Shaping an antibody against a Prevotella DUF3791 protein

The target is a small DUF3791 domain-containing protein from an unclassified Prevotella, and the sequence used here may be just one domain of it. The site is mostly helical, with a few loop residues.

Target sequence: MIVNKNQLGRTLLQRFVEDTKVDMQVAMRFFYNSDFYASLQEESVNEDLDMLYSQFLHEFECAIATS

The starting binder was an antibody Fv: VH: QVQLQQSGAELVKPGASVKLSCKASGYTFTNYDMQWVKQRPGQGLEWIGEIFPSDGLTNYNQKFKGKATLTVDTSSSTAYMQLSSLTSEDSAVYYCANFEGRVDYWGQGTTLTVSS VL: DVVMTQTPLSLPVSLGDQASISCRSSQSVQFSPSLHLLHWYLQKPGQSPKLLIYKASNRASGVPDRFSGSGSGTDFTLKISRVEAEDLGVYFCSQTYGEEITFGGGTKLEIK

In silico complex, binder last:
């Protein structure tokens, strides 16, 4: 388990940028303002990086599919 | 309820520096970014930059690099903006704000007057 | 930089009129087919700006349904179906698509 939640968030954000090619500043606005990130900050983390990344990516995909 | 309470009006001389504050309450400070906006009379709104309190990362309008420095103190849920080498062009109302998508909150504004 | 151009600069109306404000961006602010990173704010005299419409067409909480937003790509419109005295002030569009956030120059809604 990653000990530092800021480093965990930064790792997920970097992966998101690498996968989507969204500009880093725009990606930061999506990521740090997401419901996923709010939950990550306030809850115990039990999932691995792939599971956490999938949760965030699901929120992102829902956001871009609806207005 | 969310509140962004900004520091009081400032009257300063040209060449000085000033540090404006924005205290957040009613939400988890580290969950959302903090934006800073300048408004001169008749000039509309000008985005200065943003800071992400969880990491302290910043993004600046190129025009304000070297003029503005954004910082946070997470223990007091307070964001700061330092403005340096002040001129009369820096006289304005300055707002802090956060954006979370479907709602936003703005501070009441801090009036800065730079006068010889 | 994404330049936001609003028209008109001043919009005199009578109470009860319909009002229409245009915002045009120098490049597309469409992030996906259904997501436009374009927002509208109202600043009443002596007050901070307040969000009216986010993501082109979604009303913020507490905003009356006489306000509506539409448009896509580079061309966006805010409409007020029946102007009330509380609607007077300066309207701004903004975009959060670009690396730097930018605002339109503002449209002052005022009584004829």
């Amino acid at each position: 388990m990653i000990v530092n939640k800021n480093q965990l968030g930064r790792t997920l954000l970097q992966r998101f940028v690498e996968d989507t090619k969204v500009d880093m500043q725009v990606a930061m606005r999506f990521f740090y303002n997401s419901d996923f990130y709010a939950s990550l900050q306030e809850e115990s983390v039990n999932e691995d990086l792939d599971m956490l990344y999938s949760q965030f990516l699901h929120e992102f995909e829902c956001a871009i599919a609806t207005s | 309820q969310v509140q962004l309470q900004q520091s009081g009006a400032e009257l300063v001389k040209p060449g000085a520096s000033v540090k404006l504050s924005c205290k957040a309450s009613g939400y988890t400070f580290t969950n959302y970014d903090m934006q800073w906006v300048k408004q001169r009379p008749g000039q509309g709104l000008e985005w200065i930059g943003e800071i992400f309190p969880s990491d302290g990362l910043t993004n600046y309008n190129q025009k304000f690099k070297g003029k503005a420095t954004l910082t946070v103190d997470t223990s007091s849920s307070t964001a700061y903006m330092q403005l340096s080498s002040l001129t009369s062009e820096d006289s304005a109302v300055y707002y802090c704000a956060n954006f979370e998508g479907r709602v936003d909150y703005w501070g009441q504004g801090t009036t800065l007057t730079v006068s010889s | 930089d994404v330049v936001m151009t609003q028209t008109p600069l001043s919009l005199p109306v009578s109470l009860g009129d319909q009002a229409s404000i245009s915002c045009r961006s120098s490049q597309s602010v469409q992030f996906s087919p259904s997501l436009h990173l374009l927002h509208w704010y109202l600043q009443k005299p002596g007050q901070s700006p307040k969000l009216l419409i986010y993501k082109a067409s979604n009303r913020a909480s507490g905003v009356p349904d006489r306000f509506s937003g539409s448009g896509s790509g580079t061309d966006f419109t805010l409409k007020i179906s029946r102007v009330e005295a509380e609607d007077l002030g300066v309207y701004f569009c903004s975009q959060t698509y670009g690396e730097e956030i930018t605002f339109g120059g503002g449209t002052k809604l005022e009584i004829k």

Residues are numbered sequentially along each chain, without an antibody numbering scheme. The site takes in target N6, much of the stretch from V22 to E42, and the tail from F60 to S67. Every structure and binding effect described here was computed, and none was measured. Each candidate was made from the current lead and compared with it, beginning with the starting Fv, which could not be placed on the target with confidence.

Heavy-chain D55L with light-chain T96W reduced predicted binding. The swaps put greasier side chains into CDR-H2 and CDR-L3, in place of an acid and a small alcohol. With no reliable pose before or after, contacts could not explain the drop.

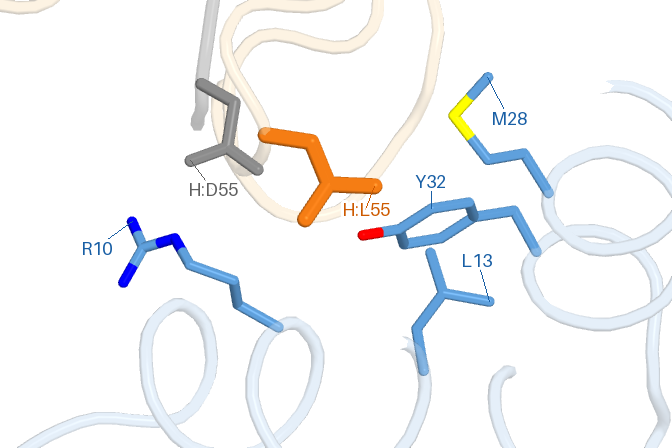
Heavy-chain D55L near target R10, L13, M28 and Y32, with the old binder laid onto the new pose, the old side chain in gray, the new one in orange and target residues in blue. These views use one predicted model apiece and draw its polar contacts as dashes; some don't hold up in repeat predictions, and the text doesn't count them.

Heavy-chain F52V left predicted binding essentially unchanged. Trading an aromatic ring in CDR-H2 for a small branched side chain did nothing to settle the binder's position, and the starting Fv remained the current lead.

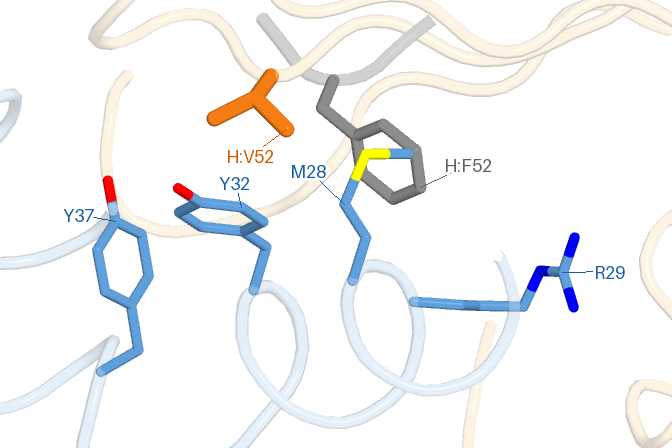
Heavy-chain F52V with target M28, R29, Y32 and Y37.

With light-chain F31L, predicted binding was reduced. Leucine kept this CDR-L1 position hydrophobic but gave up the broad face of the ring. That may have mattered, though the pose was too uncertain to show it.

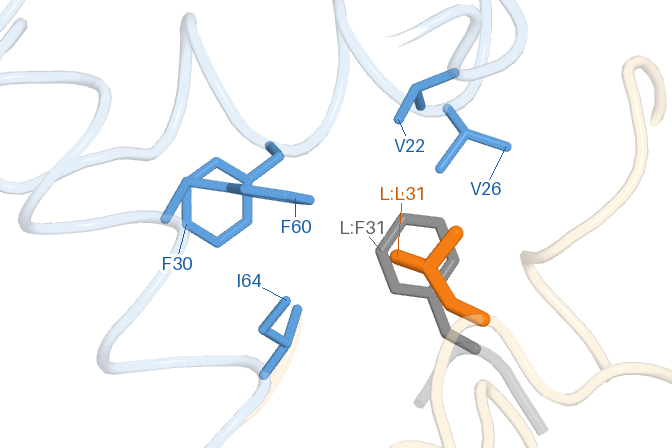
Light-chain F31L with target V22, V26, F30, F60 and I64.

Heavy-chain Y32L reduced predicted binding as well. This CDR-H1 swap removed both a ring and a hydroxyl, but again there were no trustworthy contacts to interpret.

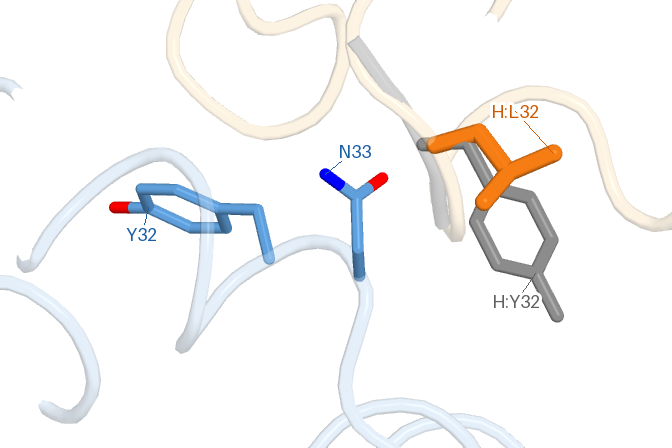
Heavy-chain Y32L with target Y32 and N33.

Heavy-chain D55P with light-chain E99N improved predicted binding, and a confident pose emerged. The proline in CDR-H2 rested against target Y32. The asparagine in CDR-L3 lay against target D23 and Q25, and its backbone hydrogen-bonded to target R29.

Proline restricts a loop's motion and offers a nonpolar ring that suits an aromatic neighbor, while a neutral amide should sit more comfortably than glutamate beside target D23. Either could have helped, since the swaps were only tested together. Both went into the current lead.

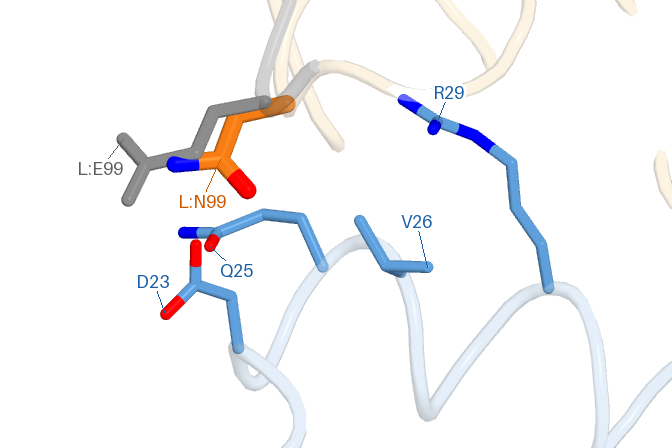
Light-chain E99N with target D23, Q25, V26 and R29.

Heavy-chain N31I/E50Q sharply reduced predicted binding. In the current lead, heavy-chain N31 touched target A38, and heavy-chain E50 lay along target R29 and formed a salt bridge with it. Glutamine has nearly the shape of glutamate but no charge, so losing that bridge was a plausible reason the pose became unreliable. The isoleucine may have contributed too.

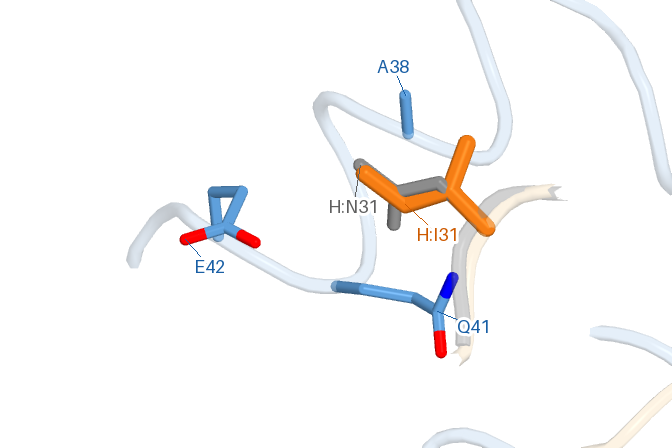
Heavy-chain N31I, laid onto the earlier design's pose, with target A38, Q41 and E42.

Pairing heavy-chain L57Q with light-chain I101L also reduced predicted binding by a wide margin. Heavy-chain L57 had nestled against target M28 and Y32, and light-chain I101 against target R29. The candidate could no longer be placed confidently. A polar amide may have suited the methionine and aromatic ring poorly, or shifting the branch point from isoleucine to leucine may have spoiled the fit against the arginine.

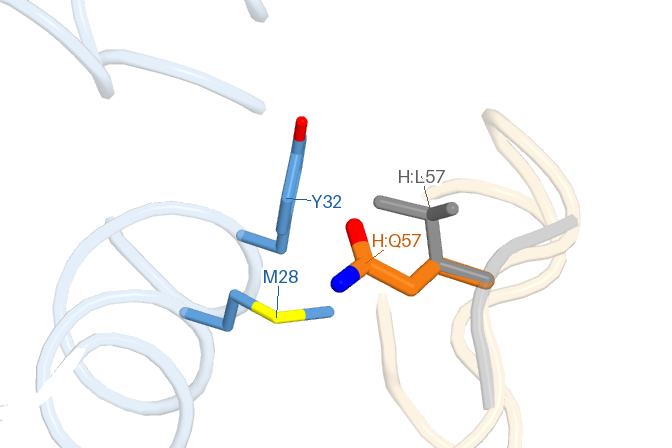
Heavy-chain L57Q, laid onto the earlier design's pose, with target M28 and Y32.

Predicted binding was improved by heavy-chain N31Y with light-chain S34N. Where heavy-chain N31 had reached only target A38, tyrosine spread across A38, Q41 and E42 and hydrogen-bonded to E42. A long ring tipped with a hydroxyl is well suited to covering a helix surface and meeting an acid beyond it.

Light-chain S34 had hydrogen-bonded to the backbone of target I64 and A65. Asparagine kept the bond to A65 and leaned against A65 and T66. Elsewhere, heavy-chain S54 lost its hydrogen bond to target Q41. The pair was carried forward, with the share of each swap unresolved.

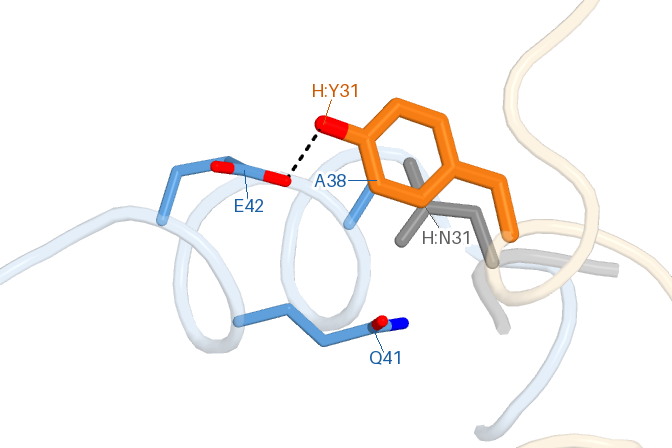
Heavy-chain N31Y with target A38, Q41 and E42.

Heavy-chain Y32K improved predicted binding and joined the current lead. Tyrosine and lysine both merely grazed target N33, and light-chain L35 lost contact with target F30, so the contacts did not explain the gain. Leucine had fared worse here in the starting Fv, which suggested that removing the ring was not enough in itself.

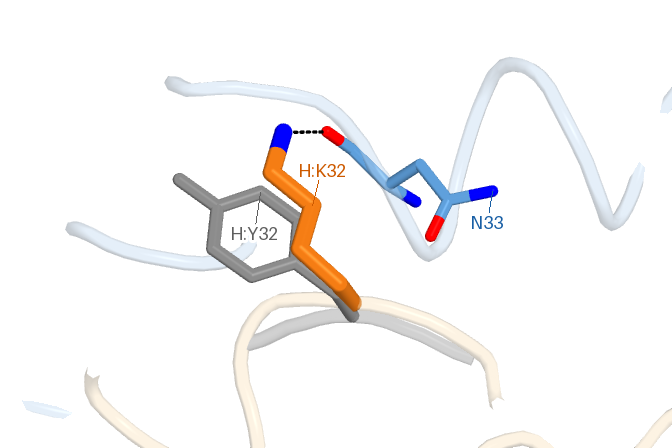
Heavy-chain Y32K with target N33.

For heavy-chain T28N/E50Y, predicted binding was greatly reduced. Heavy-chain T28 had only brushed target E42, whereas heavy-chain E50 held the salt bridge to target R29. Tyrosine brought bulk and no charge, and the pose became uncertain. Both replacements of E50 had now accompanied a large loss, which pointed to a need for the acid, although neither was tested alone.

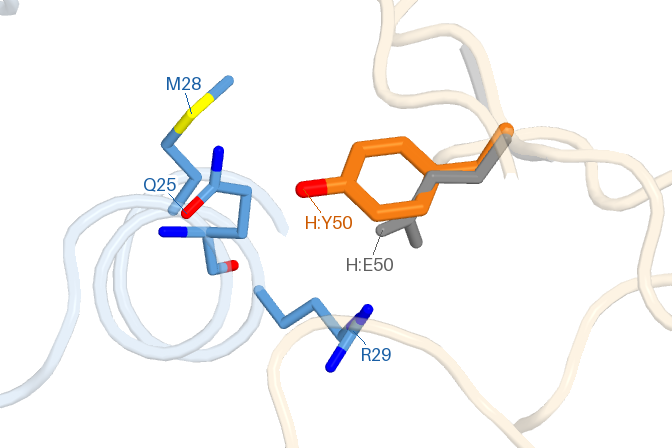
Heavy-chain E50Y, laid onto the earlier design's pose, with target Q25, M28 and R29.

Heavy-chain Y31L reduced predicted binding steeply. Leucine still touched target A38 and Q41, but lost both the contact and the hydrogen bond with E42. Neighboring heavy-chain T30 lost its hydrogen bonds to target Q41, and light-chain N99 came away from target D23. A new bond from heavy-chain S54 to target N6 did not compensate.

This single swap isolated the value of the tyrosine over leucine. Its reach and hydroxyl appeared to matter beyond simple hydrophobicity, which also fitted the earlier poor result of the candidate with isoleucine here.

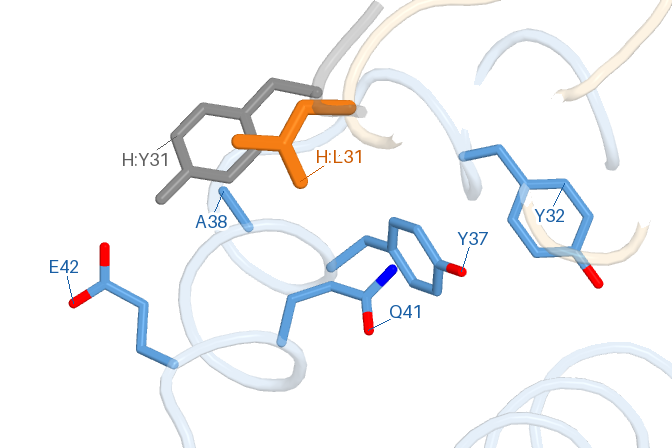
Heavy-chain Y31L with target Y32, Y37, A38, Q41 and E42.

Combining heavy-chain F52G with light-chain N34L left predicted binding much reduced. Heavy-chain F52 had sat against target M28, R29 and Y32, and light-chain N34 had hydrogen-bonded to the backbone of target A65. Glycine has no side chain to fill the ring's space, and leucine's side chain cannot donate a hydrogen bond. Either loss might explain why no dependable pose remained.

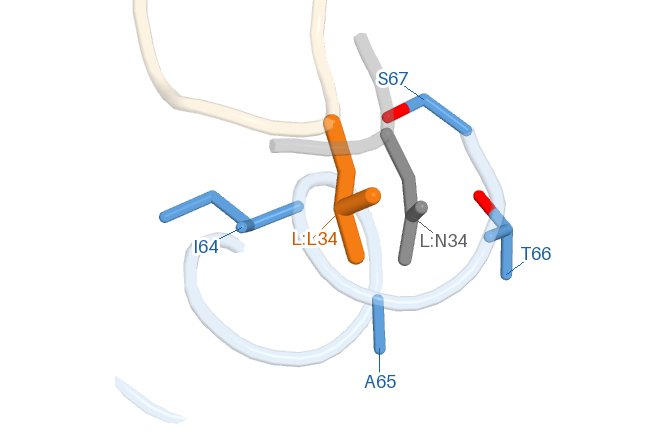
Light-chain N34L with target I64, A65, T66 and S67.

Heavy-chain T30L/L57E substantially reduced predicted binding. Heavy-chain T30 had hydrogen-bonded to target Q41 through both backbone and side chain, while leucine made no lasting contact. Glutamate at heavy-chain 57 kept touching target M28 and formed a salt bridge with R10, but lost the contact with target Y32.

Heavy-chain S54 gained contact with target Y37 and a hydrogen bond to Q41, and the backbone of light-chain T96 bonded to target R29. Even so, the new polar contacts seemed worth less than the threonine's bonds and the leucine's hydrophobic cover together.

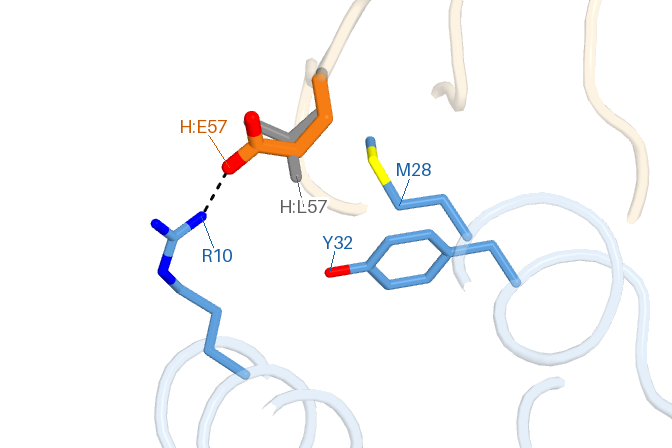
Heavy-chain L57E with target R10, M28 and Y32.

Light-chain F31V/E100K brought a large reduction in predicted binding. Light-chain F31 had filled a hydrophobic patch made of target V22, F30, F60 and I64, whereas valine only skimmed I64. Light-chain E100 had been in faint contact with target R29, and lysine found no stable partner. A positive charge near that arginine may have hurt, but the vacated patch was the more visible loss, in line with the earlier drop for light-chain F31L.

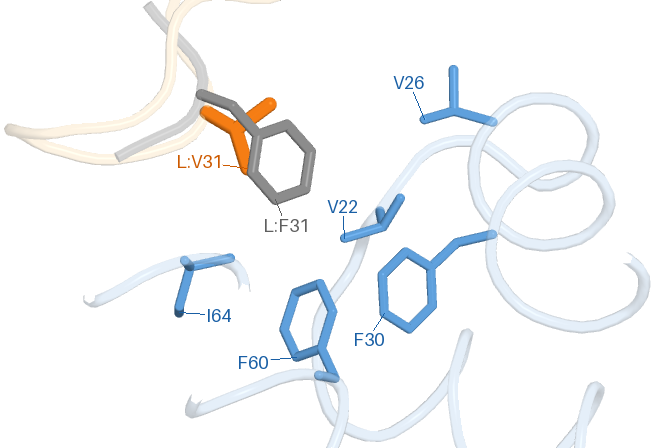
Light-chain F31V with target V22, V26, F30, F60 and I64.

With heavy-chain F52I alone, predicted binding was heavily reduced. Phenylalanine had been in contact with target M28, R29 and Y32, and with isoleucine the pose was no longer credible. A flat ring probably fitted among these residues in a way a branched side chain could not. Valine had made little difference here in the starting Fv, perhaps because that design had no settled interface to lose.

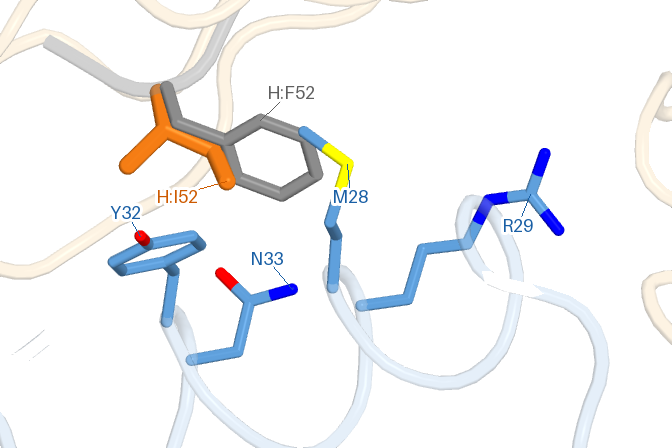
Heavy-chain F52I, laid onto the earlier design's pose, with target M28, R29, Y32 and N33.

Heavy-chain T30S/N59F reduced predicted binding. Serine kept a hydroxyl, yet lost the threonine's hydrogen bonds to target Q41 and only just reached Y37. Phenylalanine at heavy-chain 59 retained the asparagine's contact with target Q25 and added M28.

The wider interface shifted too. New hydrogen bonds joined heavy-chain E50 to target Q25, heavy-chain S54 to target N6, and the light-chain T96 backbone to target R29. Meanwhile the heavy-chain D33 backbone lost its bond to target N33, heavy-chain L57 left target Y32, and light-chain N99 left target D23. The larger ring may have displaced its neighbors, or threonine's methyl group may have been needed to position CDR-H1.

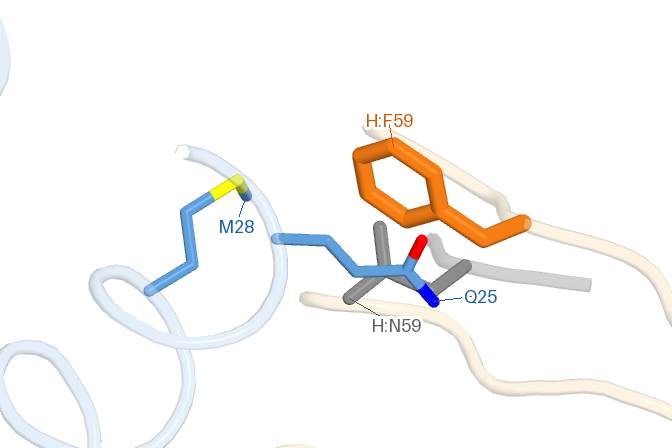
Heavy-chain N59F with target Q25 and M28.

Heavy-chain D33S/E100L improved predicted binding. Serine preserved the aspartate's backbone and side-chain hydrogen bonds to target N33, so those bonds did not require a charge. In CDR-H3, glutamate had made no persistent contact, while leucine settled against target R29. The backbone of light-chain N34 also gained a hydrogen bond to target S67.

Arginine has a hydrocarbon stem that leucine can cover, and shedding acids that formed no salt bridge with the target may have lowered the cost of burying the surface. The swaps were not tested separately, and both were kept.

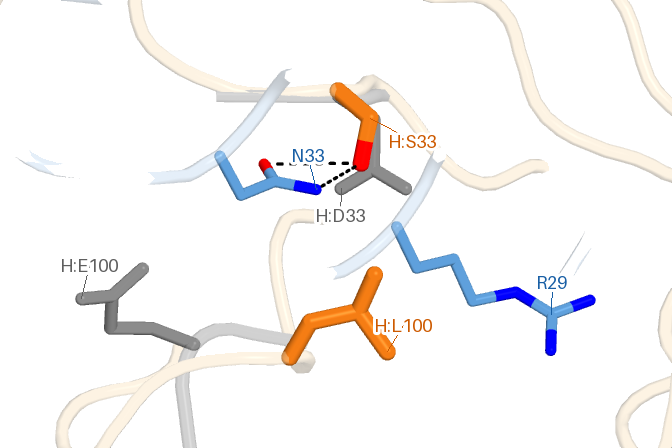
Heavy-chain D33S/E100L with target R29 and N33.

That candidate was the best design overall, with a confidently modelled interface and predicted binding greatly improved over the start. It carried heavy-chain N31Y/Y32K/D33S/D55P/E100L and light-chain S34N/E99N.

Final sequence: VH: QVQLQQSGAELVKPGASVKLSCKASGYTFTYKSMQWVKQRPGQGLEWIGEIFPSPGLTNYNQKFKGKATLTVDTSSSTAYMQLSSLTSEDSAVYYCANFLGRVDYWGQGTTLTVSS VL: DVVMTQTPLSLPVSLGDQASISCRSSQSVQFSPNLHLLHWYLQKPGQSPKLLIYKASNRASGVPDRFSGSGSGTDFTLKISRVEAEDLGVYFCSQTYGNEITFGGGTKLEIK

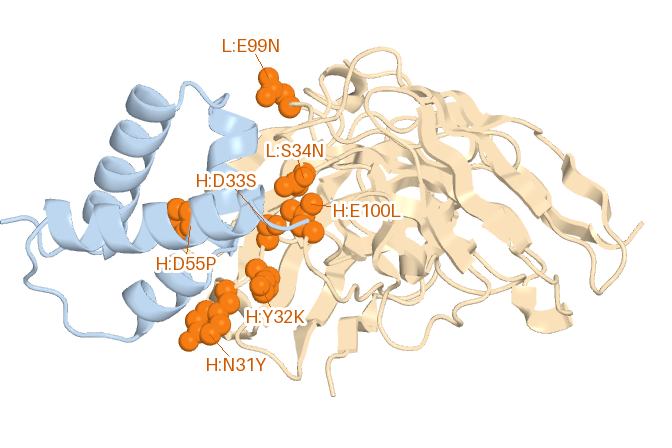
The whole final complex, with the target in pale blue, the binder in pale orange and side chains that differ from the start as orange spheres.

The predictions favor a binder that surrounds target R29. Heavy-chain E50 supplied the opposite charge, heavy-chain F52 and L100 and light-chain I101 provided nonpolar cover, and the backbone of light-chain G98 and N99 made hydrogen bonds. They also favor an aromatic ring at each hydrophobic patch: heavy-chain F52 at target M28 and Y32, supported by heavy-chain P55 and L57, and light-chain F31 at target V22, F30, F60 and I64.

Around that core, the modelled preference is for well-placed hydrogen-bonding groups. Heavy-chain T30 met target Q41, heavy-chain Y31 reached target E42, and heavy-chain S33 engaged target N33, whose backbone also bonded to heavy-chain K32 in the final model. Light-chain S32 and N34 held the backbone of the target's tail, and neutral light-chain N99 sat beside target D23.

The predictions argue most directly against aliphatic replacements for heavy-chain Y31 and F52 or light-chain F31. On the evidence of paired swaps, they also discourage removing the charge of heavy-chain E50, making heavy-chain L57 polar, or replacing heavy-chain T30, even when new contacts appear elsewhere.